A nanobody against a Wohlfahrtiimonas tail fiber assembly protein

Target sequence: MKTKHFKDKNNNLFGIIIHKENAETWESEIQEDWTEITIEEARDIANPPLTQEELDAQKEAENQAFLASETRRTNDAITVLDDAIEFELATNEEMVQHKELRKYRLMLSRVPNQETWLLNPVWPICPEFFKPKE

Starting nanobody (VHH) sequence: QVQLQESGGGLVQAGGSLRLSCAAAGRTSSINAMGWFRQAPGKEREFVGTMFLSDGLTYYADSVKGRFIISRDNAKNTVYLQMNSLKPEDTAVYYCAAQDSNVLRPGRPDYWGQGTQVTVSS

This is the structural model for those sequences.
């Protein structure tokens, strides 16, 4: 089973699948405004390299999402530890973790103030106990 | 007859990622392309991207190029849409679509799924 690739004048991509049932007729399905191209040419049209502007925008969006996600995760963890402290159930280890998470949250809140934000932020170091597991 | 079932939709924050799945059932041996469309409230359904199943060629709408990736698992008759760097403008019902024609025209599928909601919040 083989596939032939085509483009029209607007660089839209098309294909024709060739198999036993259409082996003698498939060429009649080629449209007049189609140009046959190689699969390599089709891949280049379908997935042109991103411009620097597009790469930067993608990186900016990823940084904003990471800040939002990390802040939410940290807040959730602090909230549980707040309860533990309020009800006098916190262990000594949890008291230390609570302080480290609050510092981490504060540092995250300042990331948007960096001159290198949004494209090239410097992230605070995530506490070792708080790093995501696999 | 081909049945398509999407899954994996949900709520995600801007800049986040989400992976949609589409499982095909029925006469799947005749399917030559599978892809995705989406429909935002008050707008027409628009092409997102497709894969030619014969050679794995992927083809995307300009609005999602570089951010969305179509892949497949042939053992499960399943295609995926990995959506990265999501924007509020990506909020829509996403439909899986399939073609059983020998002439592959990415904008003209023959079968549609039920749709799955993707909401991207700011």
């Amino acid at each position: 089973m083989k596939t032939k690739h085509f483009k029209d004048k607007n660089n839209n991509l098309f294909g024709i699948i060739i198999h036993k049932e259409n082996a003698e007729t498939w060429e009649s399905e080629i449209q007049e405004d189609w140009t046959e191209i190689t699969i390599e040419e089709a891949r280049d049209i379908a997935n042109p390299p991103l411009t620097q502007e597009e790469l930067d925008a993608q990186k900016e969006a990823e940084n904003q999402a990471f800040l939002a996600s990390e802040t939410r995760r940290t807040n959730d963890a602090i909230t549980v530890l707040d309860d533990a402290i309020e009800f006098e159930l916190a262990t000594n280890e949890e008291m230390v973790q609570h302080k480290e998470l609050r510092k981490y949250r504060l540092m995250l809140s300042r990331v948007p103030n960096q001159e290198t934000w949004l494209l090239n932020p410097v992230w605070p170091i995530c506490p070792e106990f708080f790093k995501p597991k696999e | 007859q081909v049945q398509l079932q999407e899954s994996g939709g949900g709520l995600v924050q801007a800049g986040g990622s989400l992976r949609l799945s589409c499982a095909a059932a029925g006469r799947t041996s005749s399917i030559n392309a599978m892809g995705w469309f989406r429909q935002a409230p008050g707008k027409e359904r628009e092409f997102v991207g497709t894969m030619f199943l014969s050679d794995g060629l992927t083809y995307y709408a300009d609005s999602v190029k570089g951010r969305f990736i179509i892949s497949r698992d042939n053992a499960k008759n399943t295609v995926y849409l990995q959506m990265n760097s999501l924007k509020p403008e990506d909020t829509a019902v996403y439909y899986c679509a399939a073609q059983d024609s020998n002439v592959l025209r990415p904008g003209r599928p023959d079968y549609w799924g039920q749709g799955t909601q993707v909401t991207v919040s700011s």

The site on the tail fiber assembly protein centred on strands bearing Thr3, His5 and Leu13 to Ile17, flanked by Glu29, Trp34 and a helix carrying Ile39, Ala42, Arg43 and Ala46. The starting binder met it mainly through CDR2 and CDR3. Residues are numbered sequentially along each chain, not by an antibody convention. All structures, and all gains, losses and ties, were computed rather than measured.

1. With Y59L, the binder's engagement with the target was predicted to be enhanced. In CDR2, Tyr59 had rested against the target's Leu13 and Ala46, whereas leucine touched only Leu13. The contacts alone did not explain the gain, though a compact aliphatic group may have suited this nonpolar spot better than a phenol. The mutation was carried forward.

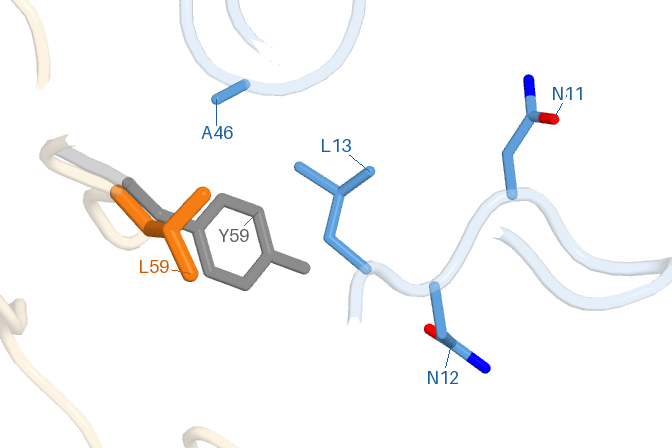
Y59L near target Leu13 and Ala46, with the old side chain in gray, the new one in orange and target residues in blue. In every panel, a dashed line is a polar contact in that particular model; the text follows the consensus of the predictions, so the two can differ.

2. For S54Q, the model expected binding to rise above that of the Y59L design. Ser54 in CDR2 had hydrogen-bonded to the target's Thr3. Glutamine kept that bond, added hydrogen bonds to the backbone of Met1 and Thr3, and lay against Met1 and Lys2. Its longer reach and its amide, both donor and acceptor, probably suited the target's N-terminus. Y59L+S54Q became the best design so far.

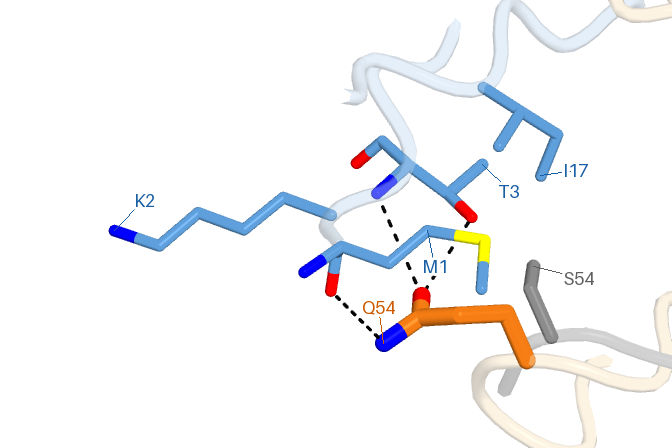
S54Q beside target Met1, Lys2, Thr3 and Ile17.

3. L104M brought essentially no predicted change from the best design so far. Leu104 in CDR3 had formed a main-chain hydrogen bond with the target's Gly15 and packed against Gly15 and Ile17. Methionine kept the Gly15 interactions but lost Ile17, which the binder's Gln54 and Asn102 now touched, perhaps in compensation. Leucine was retained.

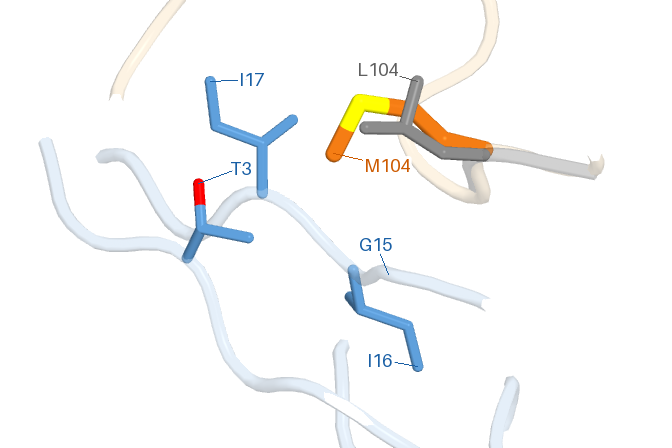
L104M with target Gly15, Ile16 and Ile17.

4. On taking on L59G, the binder was expected to engage the target less well. Removing the side chain cost the contact with the target's Leu13 and left only a glancing approach to Ala46. Although leucine had outdone the larger tyrosine, some nonpolar bulk appeared useful here, and glycine may also have loosened the backbone. Leu59 stayed.

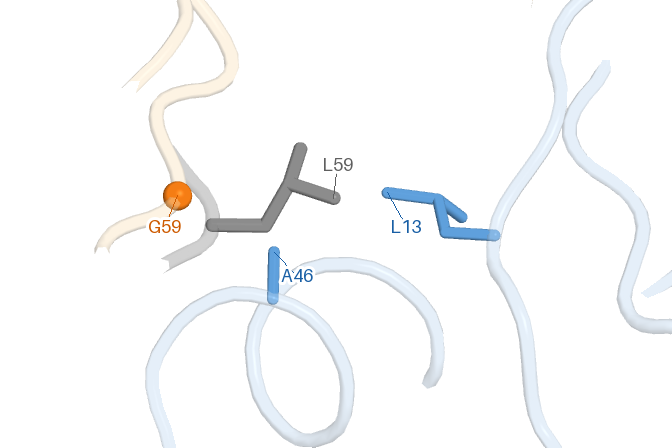
L59G opposite target Leu13 and Ala46.

5. For F52E, predicted binding fell. The ring of Phe52 in CDR2 had covered the target's His5, Phe14 and Gly15. Glutamate hydrogen-bonded to His5 but left the other two, while the binder's Gln54 lost its hold on Lys2 and Thr3. The new polar bond apparently could not repay the lost packing, and the variant was dropped.

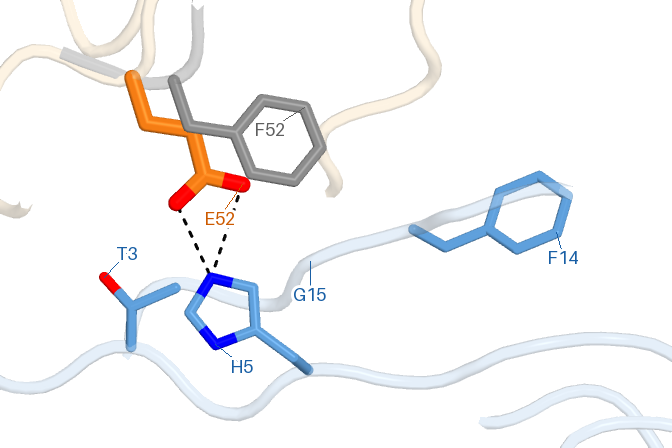
F52E among target Thr3, His5, Phe14 and Gly15.

6. L104I left modelled binding level with the best design so far. Isoleucine reproduced leucine's main-chain bond to the target's Gly15 and its packing on Gly15 and Ile17. The isomers share size and hydrophobicity, and the shifted branch point seemed to matter little. The design was left unchanged.

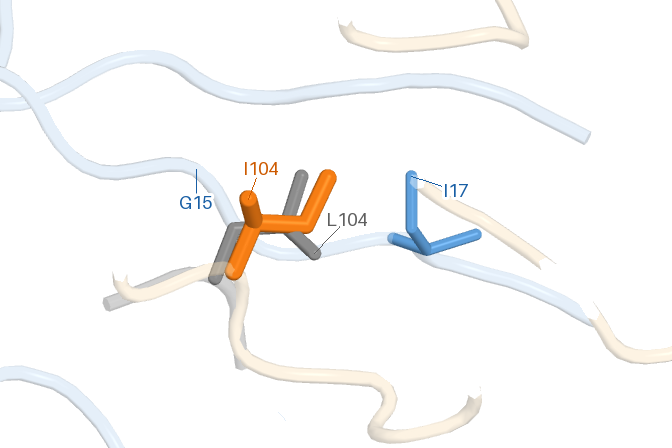
L104I against target Gly15 and Ile17.

7. With D55F, engagement was predicted to be severely impaired. Asp55 in CDR2 had hydrogen-bonded to the target's His5 and touched Ile39. Phenylalanine lay against Thr3, His5 and Ile39 but could not make that bond, and the binder's Phe52 lost its contacts with His5, Phe14 and Gly15. The added ring may have crowded out its neighbour. Aspartate was kept.

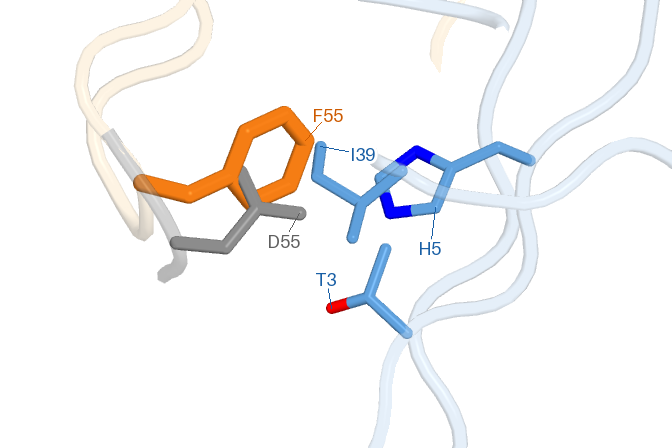
D55F beside target Thr3, His5 and Ile39.

8. For F52P, the model expected a steep fall in binding. Proline made no lasting contact with the target, giving up His5, Phe14 and Gly15, and the binder's Gln54 lost its bonds to the backbone of the target's Met1 and Thr3. Besides removing the aromatic surface, proline may have distorted CDR2. The mutation was discarded.

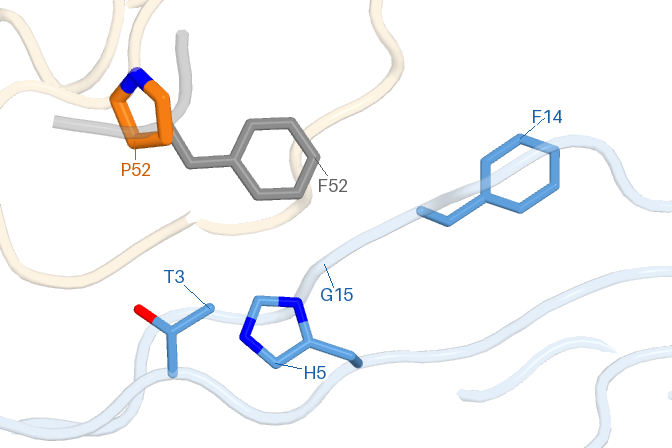
F52P with target Thr3, His5, Phe14 and Gly15.

9. V103H marked a large predicted regression from the best design so far. Val103 in CDR3 had nestled against the target's Glu29 and Trp34. Histidine gained a hydrogen bond to Glu29 but no longer touched Trp34, and the binder's Phe52 slipped off the target's Gly15. A small nonpolar group probably fitted beside the indole better than a larger polar ring. Valine remained.

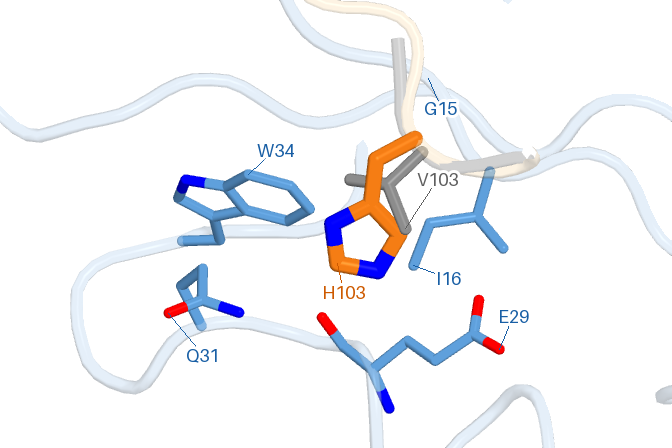
V103H near target Glu29, Gln31 and Trp34.

10. With L104Q, the binder's engagement was expected to be greatly weakened. Glutamine preserved the main-chain bond and still touched the target's Gly15 and Ile17, but the binder's Phe52 lost Phe14 and Gly15, and its Gln54 lost Lys2. Since the similarly sized methionine had been tolerated, the likely cost was a polar amide pressed against a nonpolar surface. The variant was set aside.

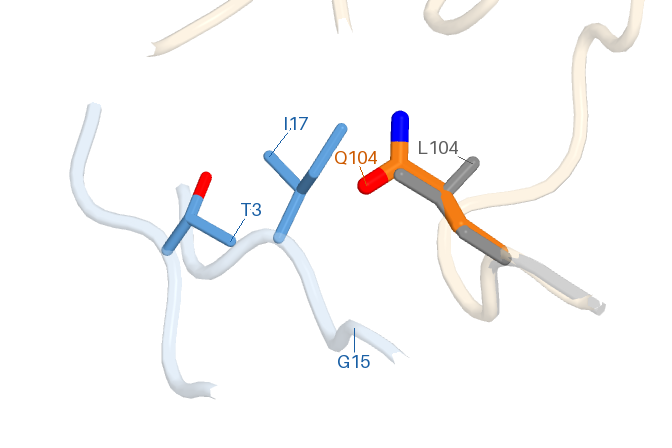
L104Q with target Thr3, Gly15 and Ile17.

11. For F52Y, the model expected binding to decline. Tyrosine still covered the target's His5 and Gly15 but not Phe14, and the binder's Val103 parted from the target's Trp34. The extra hydroxyl found no hydrogen-bond partner on the target and may have shifted the ring. Phe52 was retained.

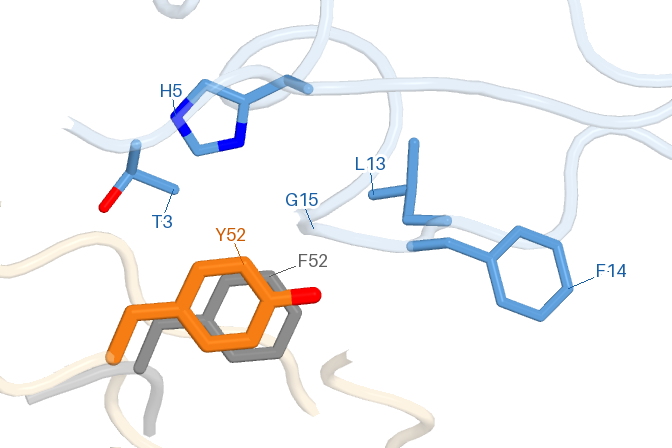
F52Y among target His5, Leu13, Phe14 and Gly15.

12. L57F was a predicted improvement on the best design so far. Leu57 in CDR2 had touched the target's Ala42 and Arg43. Phenylalanine kept both and reached His5, Leu13, Ile39 and Ala46, while the binder's Leu59 also settled against Ala46. The broad ring seemed to fill a largely nonpolar space between the target's strands and helix. Y59L+S54Q+L57F was carried forward.

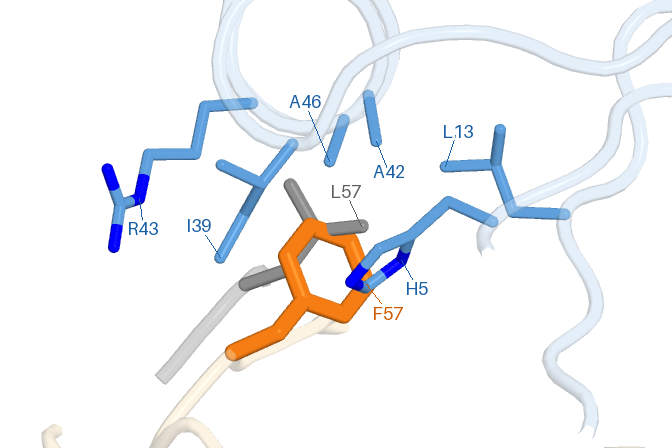
L57F among target His5, Leu13, Ile39, Ala42, Arg43 and Ala46.

13. With L104N, engagement was predicted to be far poorer than in that triple mutant. Leucine had held the target's Gly15 and Ile17, but the asparagine variant could not be placed reliably, so its contacts were unknown. The result agreed with L104Q in suggesting that an amide was unwelcome here. Leucine stayed.

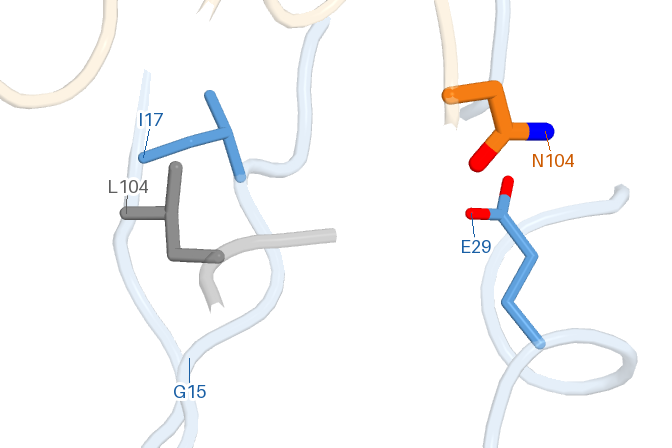
L104N laid onto the earlier design's pose, with target Gly15, Ile17 and Glu29.

14. For F57E, expected binding dropped sharply. The binding arrangement became too uncertain to say what replaced the ring's contacts with the target's strands and helix. Despite the nearby positive charge of the target's Arg43, a carboxylate was probably a poor match for the surface of Leu13, Ile39, Ala42 and Ala46. Phe57 was kept.

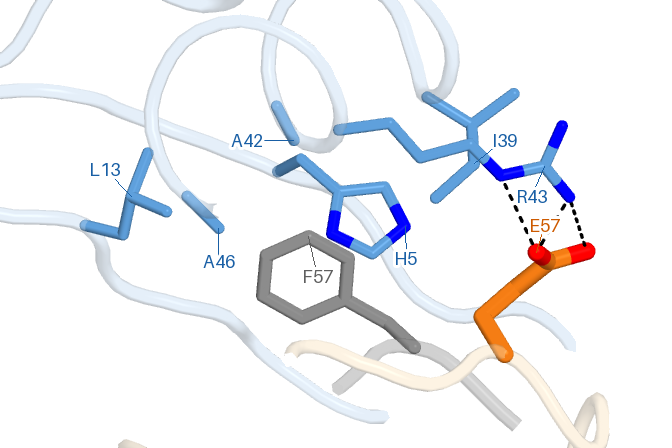
F57E with target His5, Leu13, Ile39, Ala42, Arg43 and Ala46.

15. R105N produced no appreciable predicted change from the best design so far. Arg105 in CDR3 had lain against the target's Phe14 and Trp34. Asparagine kept only Phe14, and the binder's Val103 also lost Trp34. Neither the positive charge nor the Trp34 contacts therefore seemed essential in this variant. The mutation was not adopted.

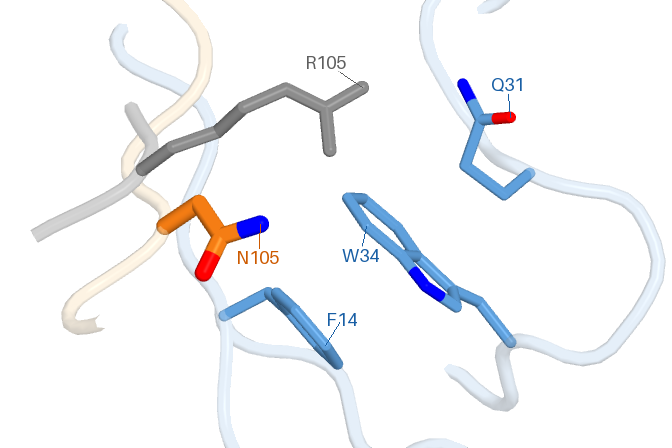
R105N near target Phe14, Gln31 and Trp34.

16. When the binder took on L104I again, now with Phe57 present, its engagement was predicted to be preserved. Isoleucine once more matched leucine's interactions with the target's Gly15 and Ile17. The binder's Leu59 lost the target's Ala46 at no evident cost. Leu104 was left in place.

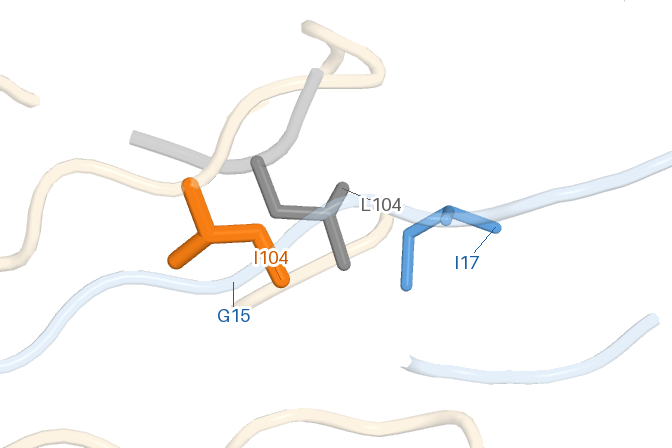
L104I in the Phe57 design, against target Gly15 and Ile17.

17. For L104F, the model expected a large loss of binding. Phenylalanine kept the main-chain bond and packing at the target's Gly15 but lost Ile17, and the binder's Leu59 came away from the target's Leu13. Methionine had lost Ile17 without penalty, so the ring's bulk and rigidity were the likelier cause. The variant was rejected.

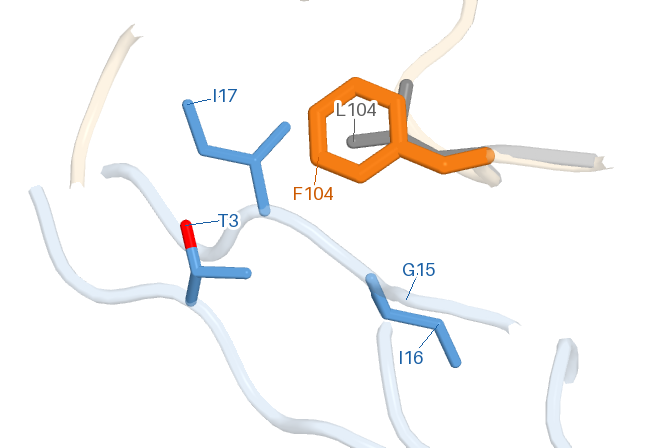
L104F with target Thr3, Gly15, Ile16 and Ile17.

18. D55H was a predicted regression from the best design so far. Like aspartate, histidine touched the target's Thr3 and hydrogen-bonded to His5, but it lost Ile39. The binder's Phe52, Phe57 and Leu59 also lost Gly15, Ile39 and Ala46, respectively. As with D55F, a ring seemed to disturb its neighbours, and the loss of negative charge may have contributed. Asp55 was retained.

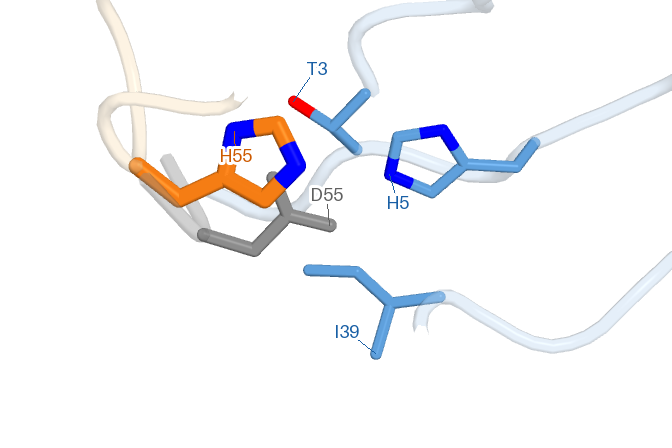
D55H beside target Thr3, His5 and Ile39.

The best design overall was Y59L+S54Q+L57F, with all its mutations in CDR2. It had a confidently modelled interface and was predicted to bind far better than the starting nanobody.

Final sequence: QVQLQESGGGLVQAGGSLRLSCAAAGRTSSINAMGWFRQAPGKEREFVGTMFLQDGFTLYADSVKGRFIISRDNAKNTVYLQMNSLKPEDTAVYYCAAQDSNVLRPGRPDYWGQGTQVTVSS

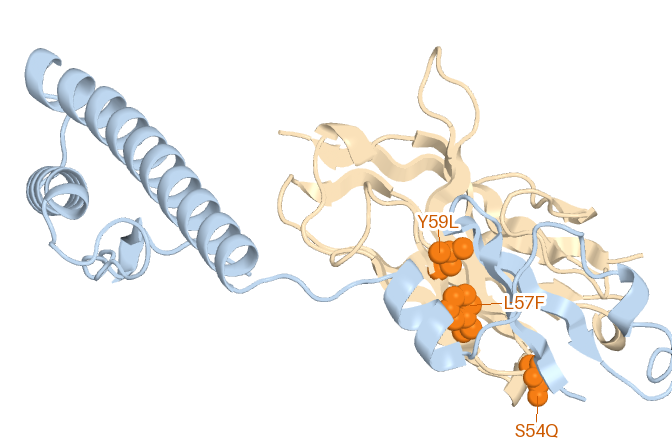
The whole final complex, with the target in pale blue, the binder in pale orange and the side chains that differ from the start as orange spheres.

Against this target, the predictions favored a nonpolar core in CDR2: phenylalanine at binder position 52 over the target's His5, Phe14 and Gly15, phenylalanine at 57 between strands and helix, and leucine at 59 against Leu13 and Ala46. Beside that core, they favored glutamine at 54 to bond with the target's N-terminus and a compact aspartate at 55 to bond with His5. In CDR3, whose main chain paired with the target's Gly15 and Ile17, they preferred valine to histidine at 103 and a medium-sized, nonaromatic hydrophobic residue at 104, whether leucine, isoleucine or methionine. Position 105 accepted either arginine or asparagine.

The predictions disfavored glutamate at binder positions 52 and 57, proline or tyrosine at 52, glycine at 59, aromatic rings at 55 and 104, and amides at 104. New hydrogen bonds that came at the expense of nonpolar packing, as at 52 and 103, went with weaker predicted binding.